Designing a minibinder against a Hymenobacteraceae DUF2750 domain-containing protein

Target sequence: MTQHASTIEQKYKAFIQHVVQTEEVWGLTKNDTWATSSSSEFEDTEVILFWSSRDGAAACADDEWSDYKPESISLVEFLENWCVGMYGDELLVGTDWDSDLTGKEAEPLVVALDVVTQLKAENKTLEFTQYDSQEEFEEQLIEALEAE

Starting binder, 94 residues: RRRRPREYSRRSFFNSLFAILLRIYFRFRRDGGMTEEARKQFWRRFRALRELQRERAPAGAKDAAIRFFLLFLFGGGATASRAFRALLDIIARQ

Predicted structure:
Amino acid sequence: MTQHASTIEQKYKAFIQHVVQTEEVWGLTKNDTWATSSSSEFEDTEVILFWSSRDGAAACADDEWSDYKPESISLVEFLENWCVGMYGDELLVGTDWDSDLTGKEAEPLVVALDVVTQLKAENKTLEFTQYDSQEEFEEQLIEALEAE
Amino acid sequence: RRRRPREYSRRSFFNSLFAILLRIYFRFRRDGGMTEEARKQFWRRFRALRELQRERAPAGAKDAAIRFFLLFLFGGGATASRAFRALLDIIARQ
């Protein structure tokens, strides 16, 4: 349990690093249908799945997702549209799950804040469209998380 | 864990009720027009509205809660009425 949880956390941190490095996030999609799963921690909660690489996403395109294709989302779109919207709709983010559906499910605004923290550590600044700046976006993430 | 394909589009979260409410709140907060009590009341009502949605409350109850929430946030009057009507039009397109 503890060793397994540590491995999942390490993969999560790698996901954060990879999406900041590439500035892309991958999902599996068929038209406007995106790959999701049920949460293992919360009853009646859905998890939308994302990968830090095309190959990671493609490796999971089997069974019910066999006719799904990897599709990239820019990192800024992932942050300001997907994470914010998923927070509002009480959805979780699945990060770099393998084909056995093993991996971390995480709160959208926590993921977003971790991404912004990594962007700052690498001296990267994204151009936001729904916010005046990356700094404003970060402040609003912190306020929302503190209000929980 | 189960694979559960579900229809989401890139536009779905841009037009989500809660995403819209959050964007309006943050713009008001940025403009410096909110007291600490108003901020606290926003989050209380935001959480209450999410609970109504989770409980699958009737649409009329959600509409009433949204109306109450917006009147509180904007303080009433002509400005609040215009903002309320505009927000309802946005929500109706979802």

The site is largely acidic. The binder's N-terminal loop runs along target W34 and T36, and helix 1 sits by target E77 and W82. Helices 2 and 3 cover target Y87, E90 and the helix bearing E143. All structures and binding outcomes here are computational estimates, and none has been measured. Each trial starts from the baseline, the best design so far.

Trial 1. Together, R4→P, Y8→I and F18→G sharply reduce predicted affinity. No reliable pose emerges. Binder Y8 had hydrogen-bonded to target E46 and packed against I48 and L91, and isoleucine lacks its hydroxyl. Proline removes a backbone donor beside target T36, and glycine removes the ring on target G88. Any of these could matter.

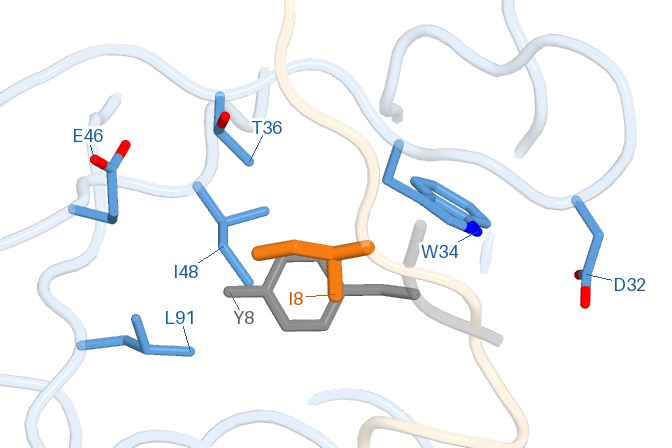
Y8→I near target T36, E46, I48 and L91, with the old side chain gray, the new one orange and target residues blue. The close-ups each come from a single predicted structure, whose polar contacts are dashed; the description keeps to bonds found in a majority of the models.

Trial 2. Against the baseline, R3→G, R47→F and E51→R raise predicted affinity. In helix 3, F47 trades a hydrogen bond for packing on target A147 and E148, which may suit this helix end. G3 gives up salt bridges to target D62 and D63, while binder Y8 gains a backbone bond to target W34. Position 51 makes no lasting contact either way. All three replacements carry forward.

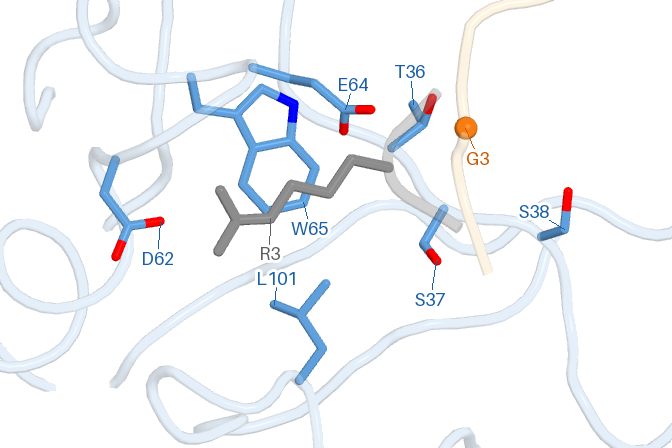
R3→G with target T36, S38, D62, E64 and W65.

Trial 3. The model estimates that R2→K, S16→H and R54→H diminish binding. The complex has no dependable pose. Binder R2 and S16 only grazed the target, but R54 formed a salt bridge with target E90. A shorter, mostly neutral histidine is unlikely to reproduce it.

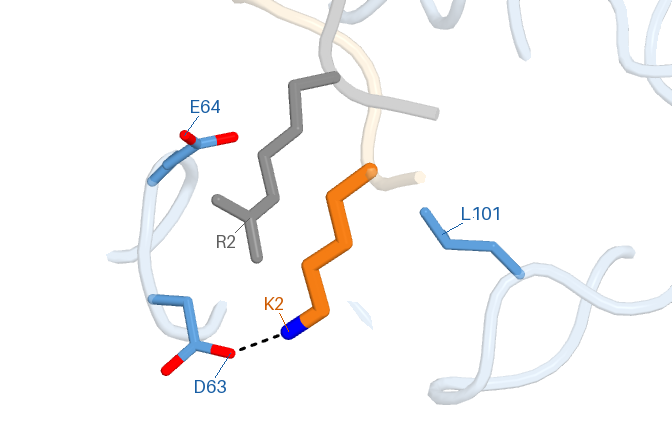
R2→K near target D63, E64 and L101.

Trial 4. Think of R10→K, F18→L, R27→E and R29→E as a large downgrade to predicted binding. Placement becomes uncertain. Binder R10 had bridged target E71 and E77, R29 had paired with target E143, and F18 had rested on target G88. Two new glutamates near an acidic surface plausibly add repulsion, although R27 had no stable contact.

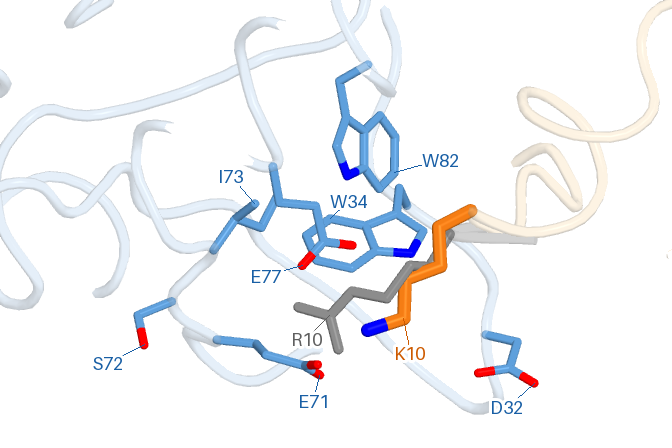
R10→K with target E71, S72, E77 and W82.

Trial 5. The F18→L, L22→M and F47→L replacements reduce predicted affinity. Binder L18 still meets target G88 and M22 still meets Y87, while L47 keeps target E148 but loses A147. Flat rings may cover these surfaces better than leucine, but the contacts change too little to settle the cause.

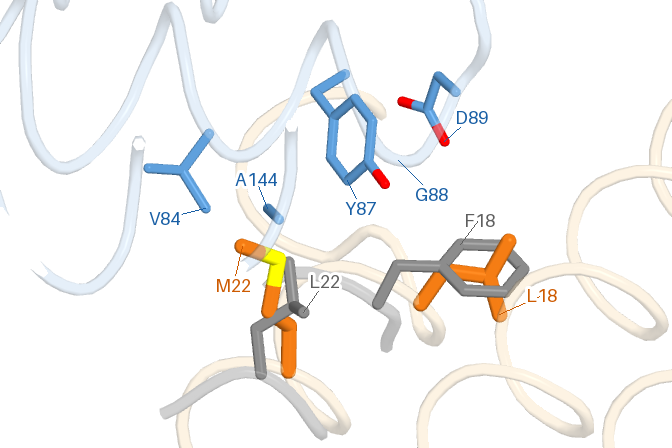
L22→M and F18→L with target V84, Y87 and G88.

Trial 6. Relative to the baseline, G3→A, F18→Q, Y25→F and R50→L greatly lower predicted affinity. The model cannot place the binder reliably. Phenylalanine lacks the hydroxyl that binder Y25 offered target E143. Leucine cannot supply R50's salt bridge to target E90 or its hydrogen bond to the Y87 backbone. The ring over target G88 also goes, so the cause stays unresolved.

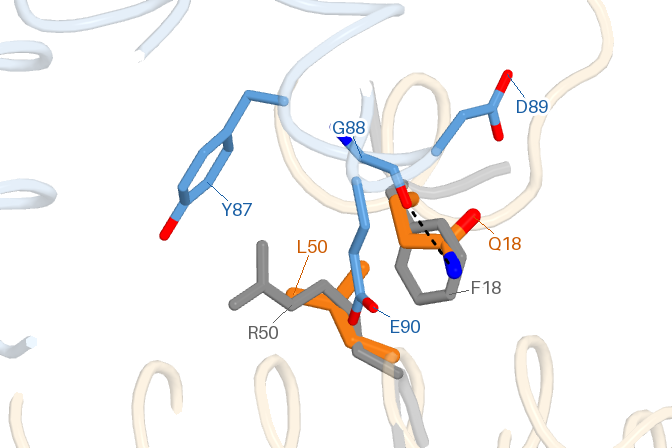
R50→L and F18→Q near target Y87, G88 and E90.

Trial 7. The model estimates that R2→M and F26→A boost binding. Binder F26 lay against target Q140 and E143, whereas A26 touches Y131. Binder L22 now reaches target V84 and Q140, suggesting that less bulk lets helix 2 settle closer. Position 2 only brushes the target before and after. Both replacements enter the baseline.

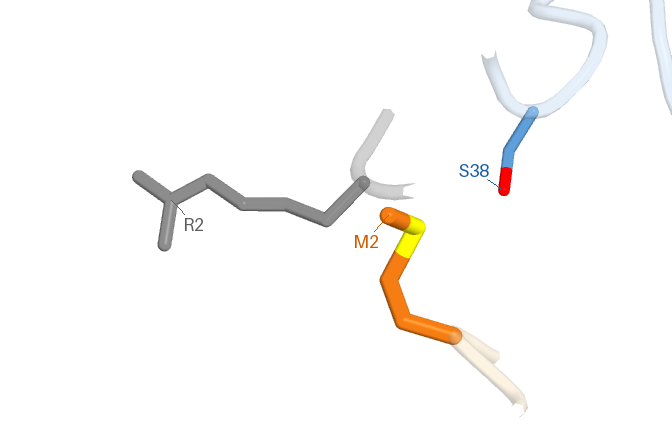
R2→M beside target S38, with the old binder laid onto the new pose.

Trial 8. R10→K, F14→T and F47→L amount to a downgrade in predicted binding. K10 keeps the charge, yet loses the salt bridges to target E71 and E77 and the bond to the S72 backbone. Arginine's broad guanidinium group probably spans these partners better. T14 swaps packing on target Q130 for a hydrogen bond to N81, and L47 loses target E148.

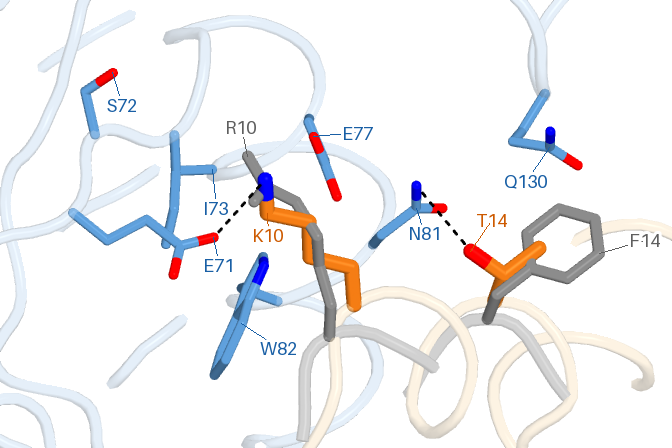
R10→K and F14→T with target E71, E77, N81 and Q130.

Trial 9. Combined, E7→Y, A26→Q and F47→T steeply reduce predicted affinity. No convincing pose remains. Glutamine puts bulk back beside target Y131, and threonine offers little to cover target A147 and E148. Binder E7 had only skimmed target T33, so its contacts say little about tyrosine's effect.

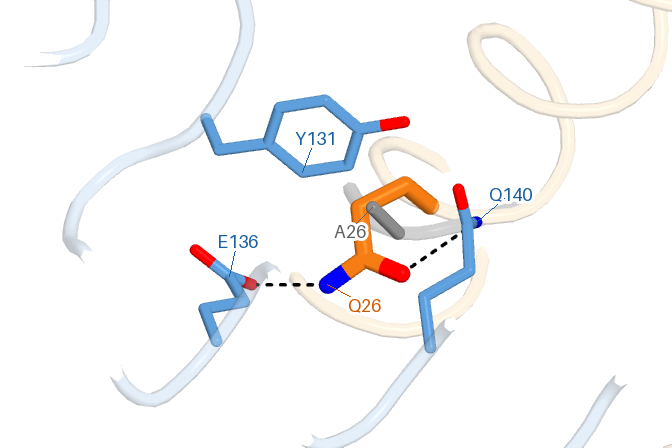
A26→Q near target Y131, E136 and Q140.

Trial 10. From this baseline, E7→V, S9→T and F13→V raise predicted affinity. V7 packs on target T33 and removes a negative charge near target D32, which T9 still touches. V13 keeps only target W82 from phenylalanine's broad hydrophobic patch. Binder R10 gains target W34 and binder S16 bonds to target D89, so a better overall fit may offset that loss. All three are kept.

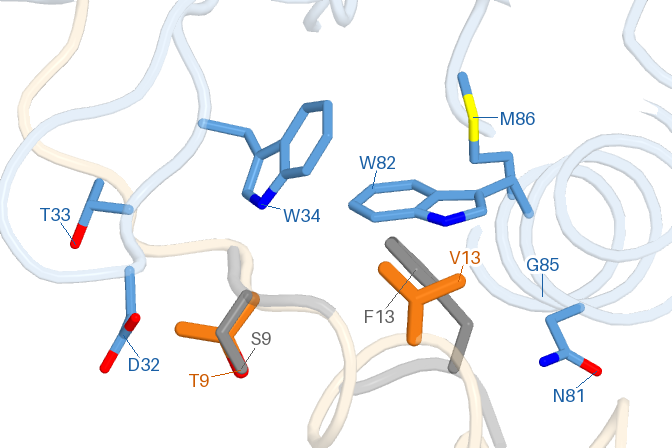
F13→V and S9→T with target D32, W34, W82 and G85.

Trial 11. By the model's estimate, R1→Y and R50→D diminish binding. Position 1 has no persistent contact in either form. D50 loses arginine's hold on target Y87, G88 and E90 and puts a negative charge beside E90, making it the likelier cause.

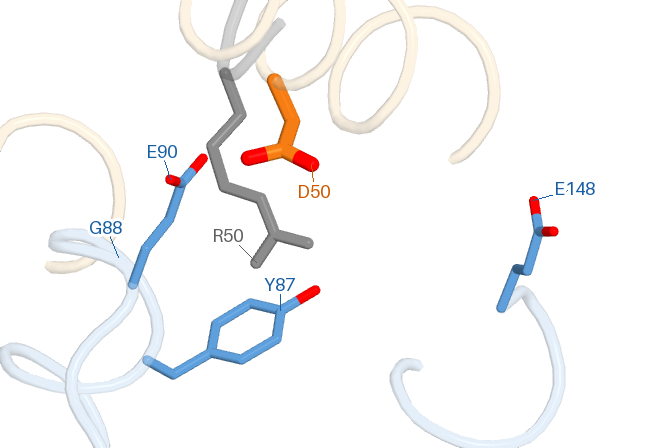
R50→D with target Y87, G88, E90 and E148.

Trial 12. Read R10→L and R29→K as a major downgrade to predicted binding. L10 still packs on target W34 and W82 but loses the polar links to E71, S72 and E77. K29 keeps the salt bridge to target E143 and adds E139. This points to position 10, where hydrophobic packing alone seems insufficient.

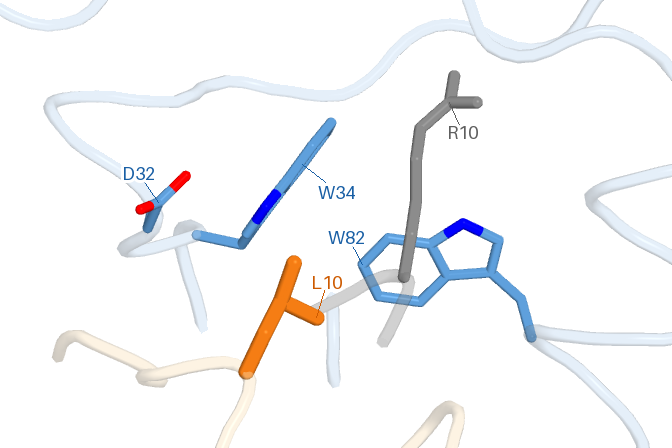
R10→L with target D32, W34 and W82, the old binder laid onto the new pose.

Trial 13. The M2→R, R4→G, V13→I and G77→R replacements enhance predicted affinity. Unlike M2, the restored R2 engages the target, pairing with D63, bonding to the backbones of C60, D62 and S99, and packing on W65 and L101. Binder G3 and G4 bond to target T36 through their backbones, so flexibility may help R2 reach a site it missed earlier. I13 adds target G85, and binder R77 makes no stable contact. All four carry forward.

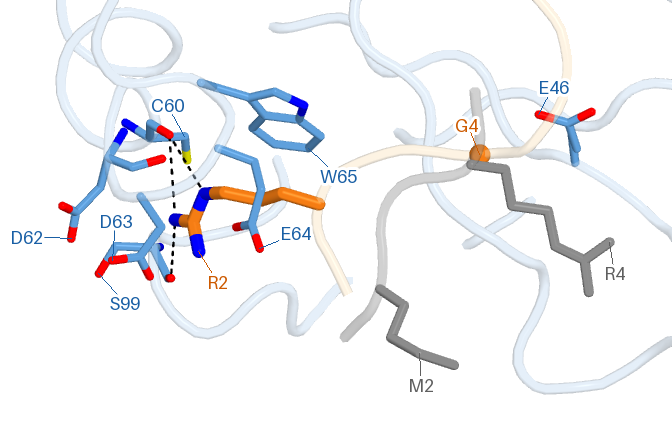
M2→R and R4→G with target C60, D62, D63, W65 and S99, the old binder laid onto the new pose.

Trial 14. Compared with the baseline, A19→N and R54→G lower predicted affinity. N19 keeps target V84 and adds G85 and a bond to the N81 backbone. G54 loses the salt bridge to target E90, and glycine may also weaken helix 3. Binder R10 slips from target W34, S72 and W82. The losses apparently outweigh the gains.

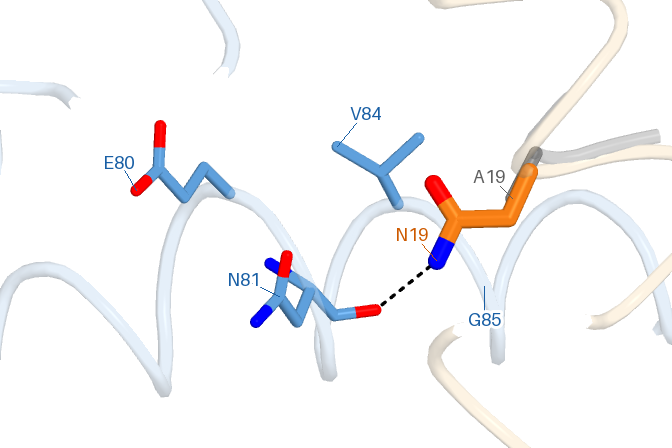
A19→N with target N81, V84 and G85.

Trial 15. The model estimates that F18→Y, A26→Q and R50→V severely diminish binding. Y18 stays on target G88, and Q26 adds hydrogen bonds to target E136 and Q140. However, V50 leaves target Y87 and G88 and scarcely reaches E90. Binder R30 loses its salt bridge to target E136, perhaps through competition with Q26.

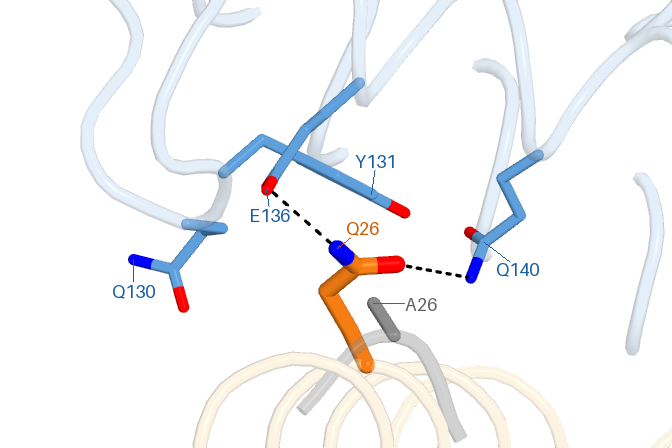
A26→Q with target Y131, E136 and Q140.

Trial 16. Think of R2→N, Y8→V, F14→S and R30→N as a downgrade to predicted binding. N2 loses the network around target D63. V8 keeps its backbone bond to target W34 but loses E46 and L91. S14 gives up packing on target N81 and Q130, and N30 exchanges a salt bridge to target E136 for a hydrogen bond. Each shorter side chain could contribute.

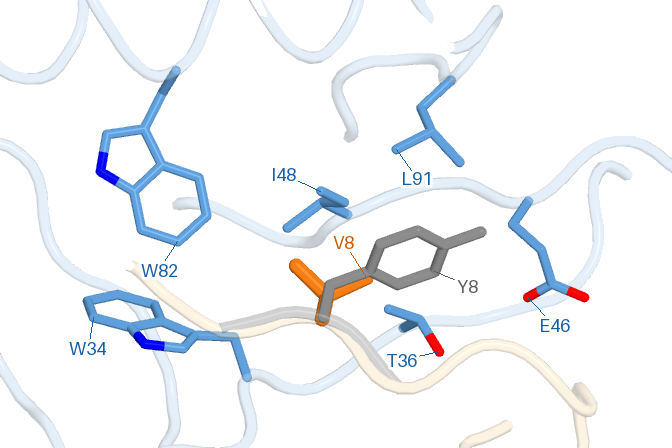
Y8→V with target W34, T36, E46, I48 and L91.

The best design comes from trial 13. It has a confidently modelled interface and is predicted to bind far better than the start. It carries R3→G, R4→G, E7→V, S9→T, F13→I, F26→A, R47→F, E51→R and G77→R.

Final binder: RRGGPRVYTRRSIFNSLFAILLRIYARFRRDGGMTEEARKQFWRRFFALRRLQRERAPAGAKDAAIRFFLLFLFGGRATASRAFRALLDIIARQ

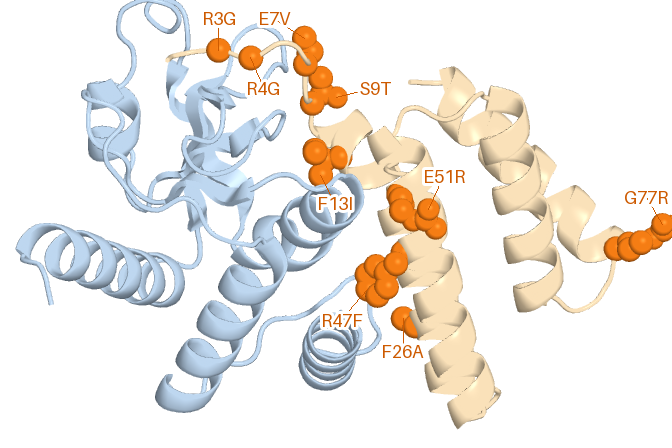
The whole final complex, with the target pale blue, the binder pale orange and side chains that differ from the start as orange spheres.

Every trial changes several residues, so preferences at single positions are inferences. The predictions most clearly favor arginine at binder 10, linking target E71, S72 and E77, and at binder 50, holding target Y87 and E90. They also support R54 beside target E90, and R2 at target D63 when two glycines follow it. Binder Y25, R29, R30 and W43 line the target helix from E136 to A147, where lysine at 29 also forms salt bridges.

For packing, the predictions favor binder Y8 against target E46, I48 and L91, F14 by target N81 and Q130, F18 over target G88, and F47 on target A147 and E148. Alanine fits at 26, and valine or isoleucine at 13. They argue against acidic residues facing the target's glutamates, glutamine at 26, and giving up the key arginines or aromatic rings, even when the same change brings a new hydrogen bond elsewhere.